Researcher: The target is an anti-sigma factor antagonist from Fusobacteriia, possibly just one domain of the protein, and the binder is a 63-residue minibinder.

Target: MKVSYSEDKKKKVTIVKIDGEVDVYTSISLKKELNKLLEDNKNRLLINLEKVSYMDSSGLGVLVAMLKKSRKEKGNLKITNLTESIRKIFELTRLNKFFEIFNTEAEGLKSFD

Starting binder: PEEIIEILERAEDFSAEEIQELFERAIELFYRNFAESMSEEEQLDFLEKLFEVYAERVRKANQ

Computed backbone of the complex, before any changes:
Amino acid sequence: MKVSYSEDKKKKVTIVKIDGEVDVYTSISLKKELNKLLEDNKNRLLINLEKVSYMDSSGLGVLVAMLKKSRKEKGNLKITNLTESIRKIFELTRLNKFFEIFNTEAEGLKSFD
Amino acid sequence: PEEIIEILERAEDFSAEEIQELFERAIELFYRNFAESMSEEEQLDFLEKLFEVYAERVRKANQ
Repeated sequence: MKVSYSEDKKKKVTIVKIDGEVDVYTSISLKKELNKLLEDNKNRLLINLEKVSYMDSSGLGVLVAMLKKSRKEKGNLKITNLTESIRKIFELTRLNKFFEIFNTEAEGLKSFD
Repeated sequence: PEEIIEILERAEDFSAEEIQELFERAIELFYRNFAESMSEEEQLDFLEKLFEVYAERVRKANQ
């Protein structure tokens, strides 16, 4: 699992691209990386899941934790580019009612006006 | 709602597949019986804890 970052400076949004599998083991390092962003006051997060080949409930737990923390710091965490399989687990857990989910990064960035 | 978490915590000899089934039932039970009376923050707190317990059980089942 690999995580890469880019930044939209005008909107003050950090784009996080996750590549690979998020499971009970890799979710630990994902949580650590996202916590570092919040500690560095990057509380406006757009998480691109386009290249996530697998995510289980441990990965969803990291996203919930980071959503809660970003909101407490007066920011937000939004999701883009769900694959069909990951969309199904969001629907199963009904997390789609808590997260704003977009088809593309451009749409997600625009939502941070 | 703590009773839901306890069911998953007590699933020590379950396979990862059985843990997944229990997890899915826990989600259904939570939304059917408890979520409507809880604030959004309380619902997210519960879900975060449930996912954490799920991950612990799956790690142990994989050992």

What is the site like?

Modeller: It is mostly helical. The target offers a largely nonpolar patch around Leu60, Gly61, Val64, Leu95 and Phe98, with basic residues nearby, including Lys68, Arg71 and Lys97. The binder meets it with its second and third helices. No binder here has been made or tested; all structures and binding effects are predictions.

Researcher: Each round changes the parent, the best binder so far. How would you categorise phenylalanine 51 to glutamine with tyrosine 54 to asparagine?

Modeller: Strongly affinity-reducing, by prediction. Phe51, on the third helix, lies across the target's nonpolar patch. Gln51 no longer reaches target Val64, Thr93 or Leu95. Both new amides hydrogen-bond to target Ser57, which apparently cannot make up for the lost aromatic surface.

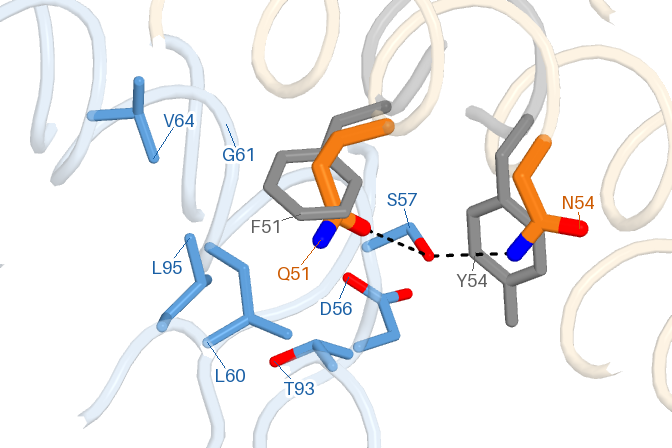
Phenylalanine 51 to glutamine and tyrosine 54 to asparagine near target Ser57, Val64 and Leu95, with old side chains gray, new ones orange and target residues blue. In every panel, a dashed line is a polar contact in that particular model; only those that persist from model to model count as bonds in the text.

Researcher: Is binding impaired by glutamine 43 to phenylalanine?

Modeller: Yes, severely, in the prediction. Gln43, on the third helix, touches target Phe98 and hydrogen-bonds to Lys97. A ring keeps the first contact but cannot make that bond, and binder Tyr31 also loses its bond to the target's Thr93 backbone. Position 43 seems to need a polar tip.

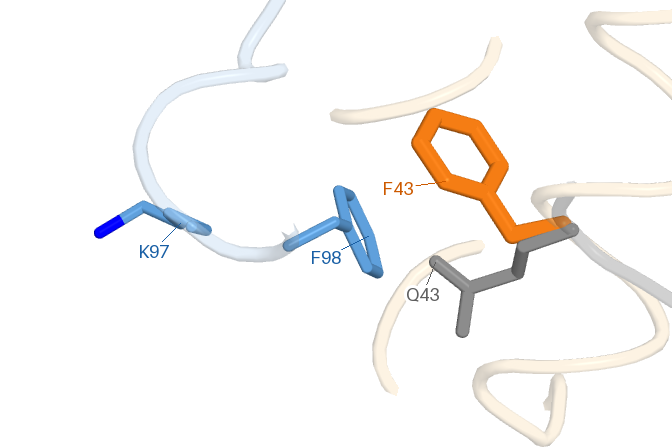
Glutamine 43 to phenylalanine beside target Lys97 and Phe98.

Researcher: True or false: isoleucine 27 to methionine, tyrosine 31 to phenylalanine, glutamate 40 to asparagine and leucine 47 to phenylalanine together change binding very little.

Modeller: False; predicted binding deteriorates. Met27 gains contact with target Thr93, and Phe47 with Leu95. But Phe31 lacks the hydroxyl that bonds to the Thr93 backbone, and neutral Asn40 gives up a salt bridge to target Arg71. Those polar losses may outweigh the added packing.

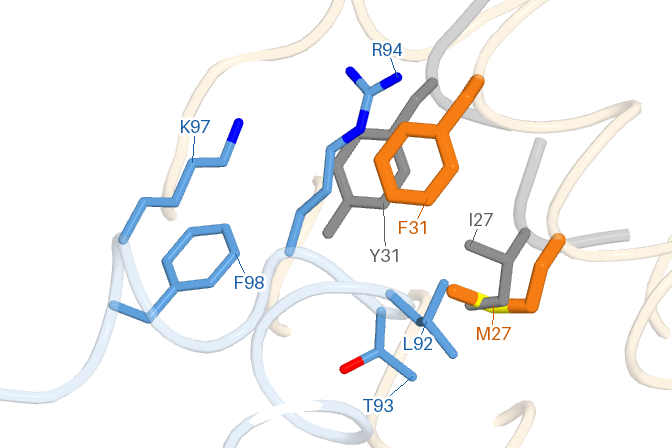
Tyrosine 31 to phenylalanine and isoleucine 27 to methionine near target Leu92, Thr93 and Arg94.

Researcher: Which category fits isoleucine 27 to leucine alone?

Modeller: Affinity-enhancing, as modelled, so this becomes the parent. On the second helix, Ile27 only grazes target Leu92 and Thr93, whereas Leu27 settles against Thr93. Branching farther from the backbone may fit better here, even though binder Glu24 loses touch with Leu92 and Phe51 with Thr93.

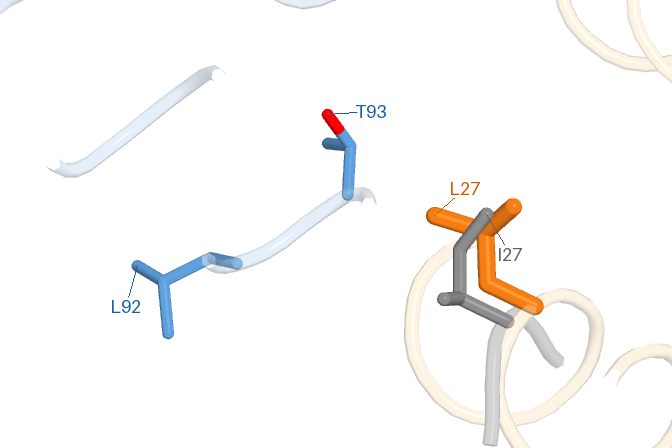
Isoleucine 27 to leucine beside target Leu92 and Thr93.

Researcher: Does binding suffer from glutamate 48 to aspartate with asparagine 62 to leucine?

Modeller: Not at all; it is predicted to improve, and both are carried forward. Asp48 keeps the contact with target Ala65 and the salt bridge to Lys68. At the end of the third helix, Leu62 rests on target Tyr25, which asparagine only skims. That nonpolar contact could explain the gain, despite binder Arg59 losing its bond to the target's Val24 backbone, but neither change is isolated.

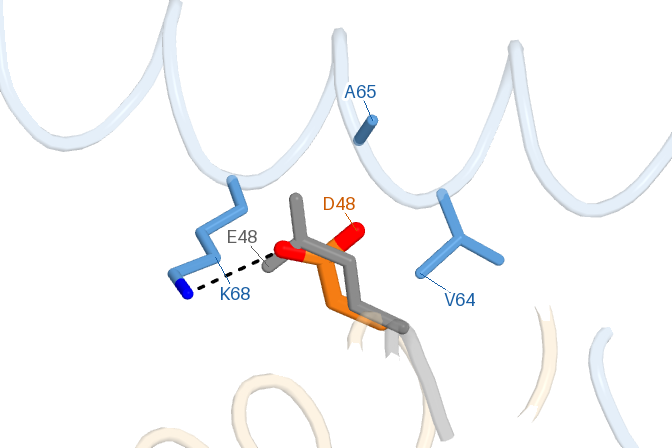
Glutamate 48 to aspartate near target Val64, Ala65 and Lys68.

Researcher: True or false: arginine 32 to aspartate with glutamate 36 to glycine makes little difference.

Modeller: True, by prediction, so the parent stays. Neither original residue, both on the second helix, has a lasting hold on the target. Gly36 has none either, while Asp32 gains a salt bridge to target Arg94. Exposure to water may make that bridge worth little, or the glycine may offset it by loosening the helix.

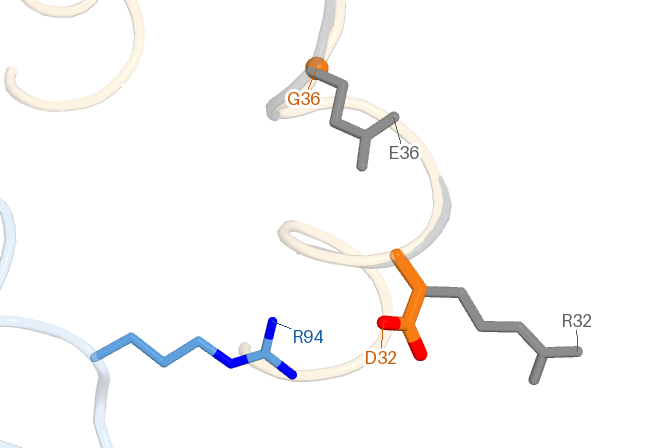
Arginine 32 to aspartate and glutamate 36 to glycine, with target Arg94.

Researcher: How do you classify glutamate 40 to tyrosine, leucine 47 to isoleucine, aspartate 48 to glutamate and tyrosine 54 to glutamate?

Modeller: Sharply affinity-reducing, in the prediction. Tyr40 trades the salt bridge to target Arg71 for packing and a bond to the Phe98 backbone, though binder Glu41 picks up Arg71. Ile47 and Glu48 both reach target Val64, while Glu54 largely lets go of Ser57 and Ser58. With gains and losses so mixed, the contacts single out no cause.

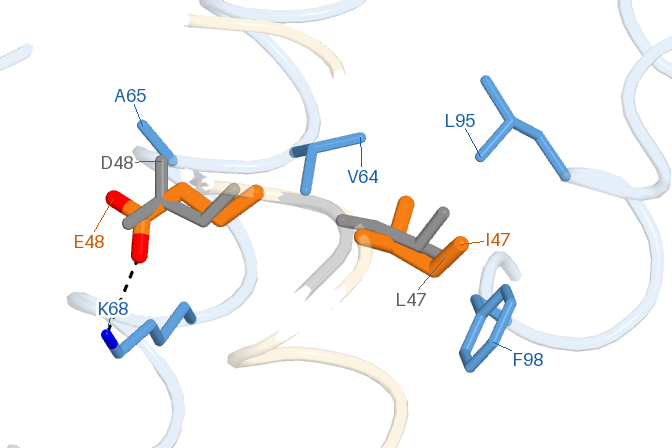
Aspartate 48 to glutamate and leucine 47 to isoleucine near target Val64, Lys68 and Phe98.

Researcher: Is binding weakened by tyrosine 31 to asparagine, glutamate 40 to leucine, phenylalanine 51 to serine and arginine 59 to lysine?

Modeller: Yes, the predicted loss is large. Lys59 still touches target Val24, but Asn31 loses the bond to Thr93 and Leu40 the bridge to Arg71. Little Ser51 leaves the nonpolar patch almost uncovered. Any of these losses could contribute.

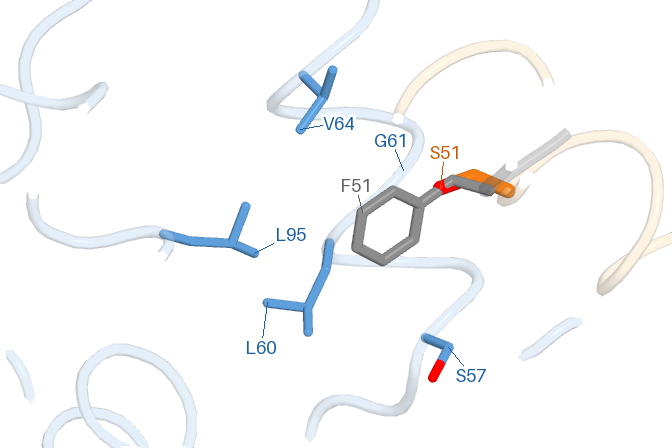
Phenylalanine 51 to serine facing target Ser57, Leu60, Gly61, Val64 and Leu95.

Researcher: True or false: phenylalanine 51 to tyrosine leaves binding much as it is.

Modeller: True, as modelled, and the parent is unchanged. Tyr51 loses target Leu95 but still covers Ser57, Leu60, Gly61 and Val64. Glycine has no side chain, so a flat ring can lie close to the helix there, apparently with or without a hydroxyl.

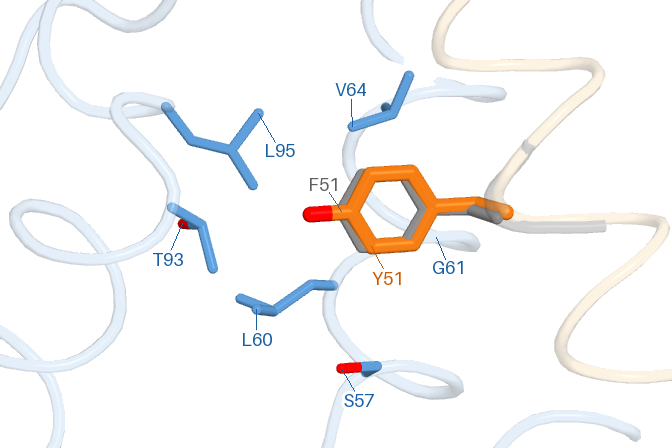
Phenylalanine 51 to tyrosine near target Leu60, Gly61, Val64 and Leu95.

Researcher: What category does arginine 10 to glycine fall into?

Modeller: Affinity-neutral, by prediction, and it is not kept. Position 10 is on the first helix, away from the interface, and neither residue engages the target.

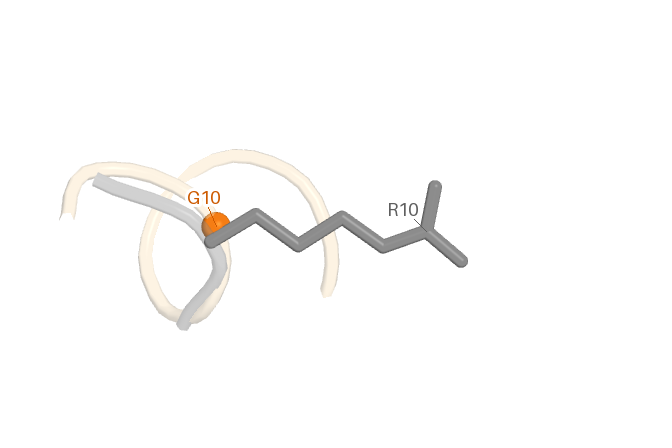
Arginine 10 to glycine, with no target residue close enough to draw.

Researcher: Is binding impaired by alanine 26 to glycine, phenylalanine 34 to tyrosine, phenylalanine 51 to tyrosine and tyrosine 54 to glutamine?

Modeller: No, predicted binding is enhanced, making this the new parent. Positions 26 and 34 stay clear of the target, and Tyr51 behaves as it does alone. Gln54 only brushes target Ser57 and Ser58, while binder Gln20 gains a hydrogen bond to Ser57. Removing the ring at 54 might make room for that bond, but no one change can take the credit.

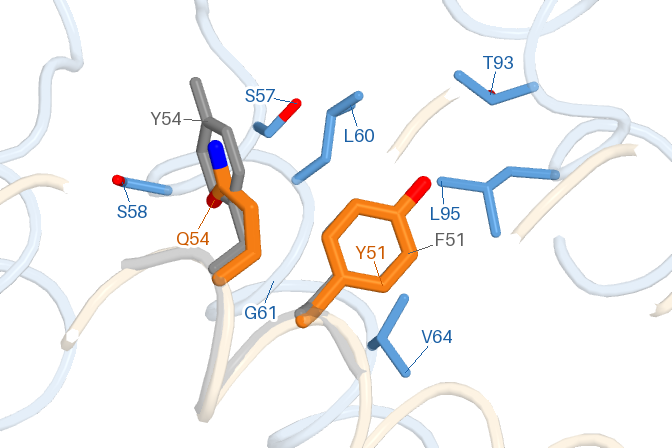
Phenylalanine 51 to tyrosine and tyrosine 54 to glutamine near target Ser57, Ser58 and Gly61.

Researcher: True or false: phenylalanine 23 to aspartate, glutamate 40 to aspartate, glutamate 41 to glutamine and glutamine 43 to asparagine have little combined effect.

Modeller: False; predicted binding deteriorates badly. The variant cannot be placed reliably on the target, so its contacts are unknown. In the parent, Phe23 touches target Ser57, Glu40 pairs with Arg71, Glu41 just reaches Lys72 and Gln43 bonds to Lys97. Shorter side chains at 40 and 43 may fall short, and a charge at 23 may disturb the packing.

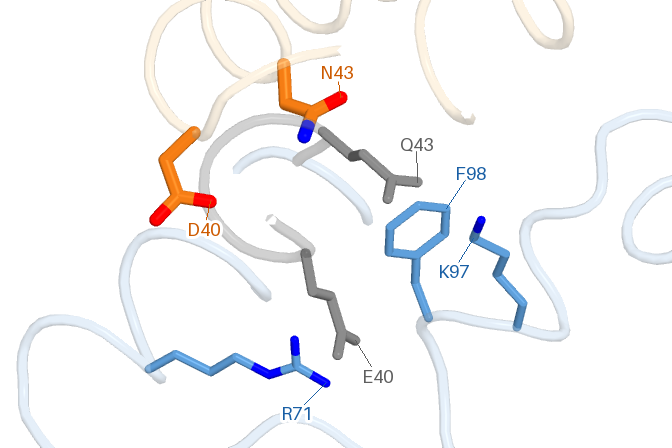
Glutamate 40 to aspartate and glutamine 43 to asparagine, laid onto the parent's pose near target Arg71, Lys97 and Phe98.

Researcher: How would you categorise arginine 59 to phenylalanine?

Modeller: Affinity-neutral, as computed, so Arg59 stays. Late in the third helix, arginine touches target Val24, and the ring adds Tyr25 and Ile28. That looks like a good nonpolar match, and the contacts don't explain why it brings no gain.

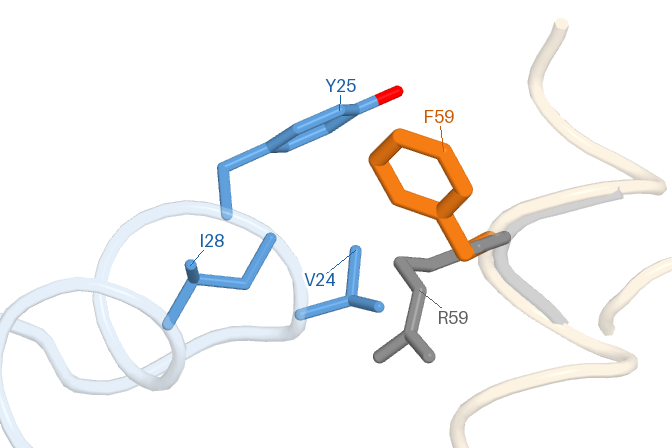
Arginine 59 to phenylalanine beside target Val24, Tyr25 and Ile28.

Researcher: Does binding suffer from leucine 27 to isoleucine, glutamate 40 to tyrosine, leucine 44 to asparagine and tyrosine 51 to aspartate?

Modeller: Yes, greatly, by prediction, and no dependable binding arrangement emerges. The set undoes the helpful Leu27, removes the acid facing target Arg71 and replaces Leu44, which nestles among target Leu67, Lys68 and Phe98. It also puts a charge where the nonpolar patch meets a ring, which is probably costly.

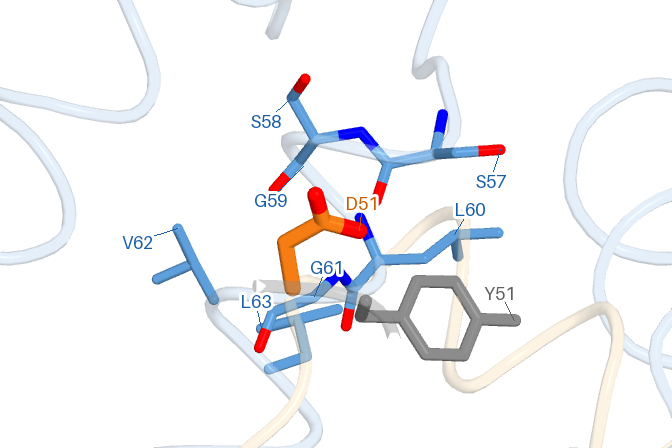
Tyrosine 51 to aspartate, laid onto the parent's pose near target Ser57, Leu60 and Gly61.

Researcher: True or false: arginine 59 to tyrosine changes binding very little.

Modeller: True, in the prediction, and the parent stands. Like phenylalanine, tyrosine extends the contact from target Val24 to Tyr25 and Ile28. This edge of the site seems to accept rings without rewarding them.

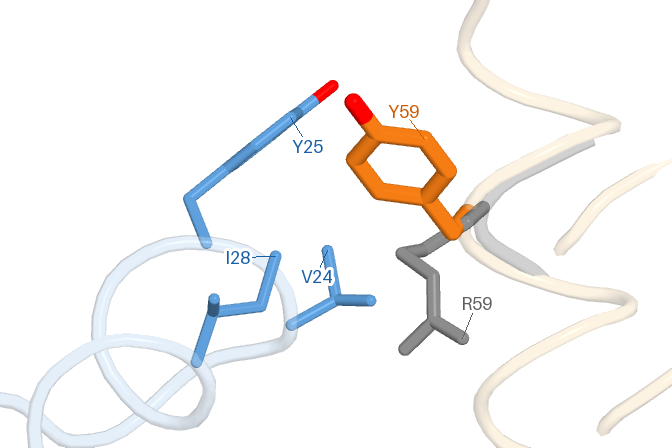
Arginine 59 to tyrosine beside target Val24, Tyr25 and Ile28.

Researcher: Which category fits glutamate 28 to methionine?

Modeller: Affinity-neutral, as modelled, and it is not adopted. Neither side chain makes lasting contact from this spot on the second helix, so the added nonpolar surface presumably has nothing to cover.

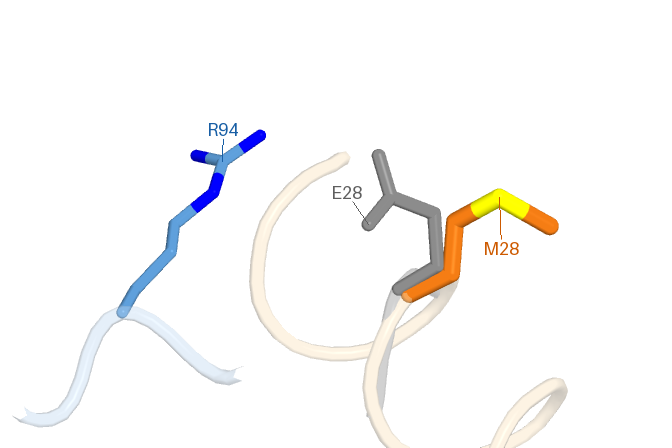
Glutamate 28 to methionine, with target Arg94.

Researcher: Is binding impaired by tyrosine 31 to arginine with aspartate 48 to glutamate?

Modeller: Yes, heavily, by prediction. Arg31 loses the bond to the target's Thr93 backbone and brings a positive charge close to target Arg94. Binder Leu27 also slips off Thr93, and Tyr51 off Val64. Glu48 keeps its bridge to target Lys68, so position 31 is the likelier cause.

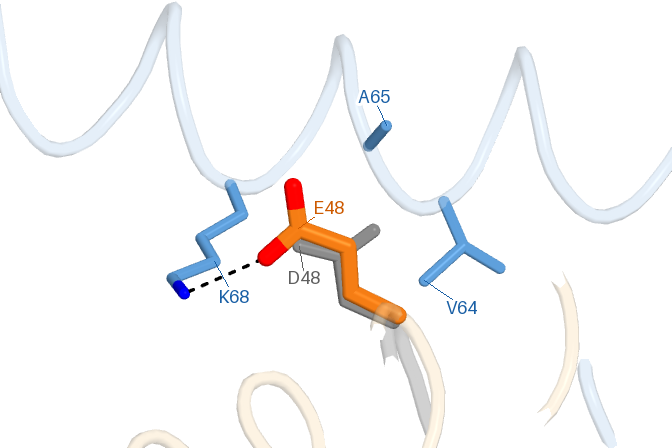
Aspartate 48 to glutamate near target Val64, Ala65 and Lys68.

Researcher: True or false: phenylalanine 23 to leucine with aspartate 48 to tryptophan hardly affects binding.

Modeller: False; predicted binding declines. Leu23 only skims target Ser57. Trp48 still touches target Ala65 and Lys68 but cannot form the salt bridge. Binder Glu52 gains a bridge to target Lys31, yet Leu27, Tyr51 and Arg59 each lose a contact, suggesting a poorer overall fit.

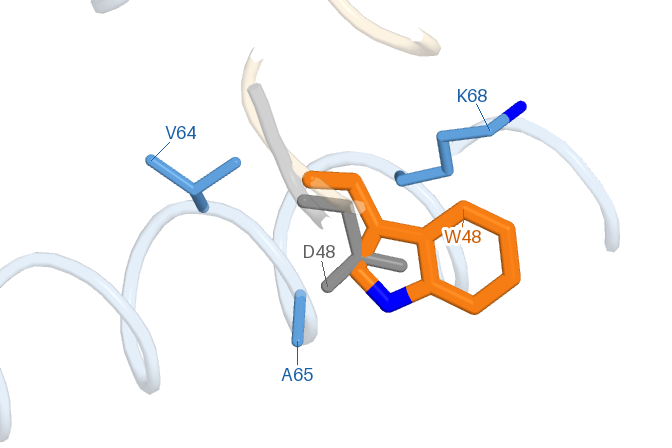
Aspartate 48 to tryptophan near target Val64, Ala65 and Lys68.

Researcher: Which design is best overall?

Modeller: The parent from round eleven, carrying Gly26, Leu27, Tyr34, Asp48, Tyr51, Gln54 and Leu62. It is predicted to bind far better than the start, with a confidently modelled interface.

Its sequence: PEEIIEILERAEDFSAEEIQELFERGLELFYRNYAESMSEEEQLDFLDKLYEVQAERVRKALQ

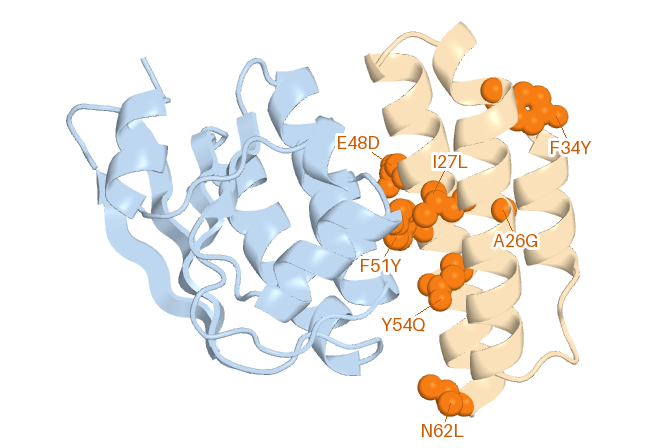
The final complex, with the target pale blue, the binder pale orange and side chains that differ from the start as orange spheres.

Researcher: What does this target want from a binder?

Modeller: The predictions favor an aromatic ring at binder position 51 over target Gly61 and Val64, and leucine at 27 against Thr93. The best design also rests Phe23 on target Ser57, Leu44 and Leu47 on Phe98, and Leu62 on Tyr25, though none of these is examined alone.

Around that packing, they favor well-placed polar groups: binder Gln43 for target Lys97, Tyr31 for the Thr93 backbone, and acids at 40 and 48 for Arg71 and Lys68. The evidence is most direct for Gln43.

They argue against a ring at 43 and, from combined changes, against small polar or charged residues at 51 and a positive charge at 31. Binder positions 10, 28 and 59 look tolerant, and extra contact at the edge of the site need not improve predicted binding.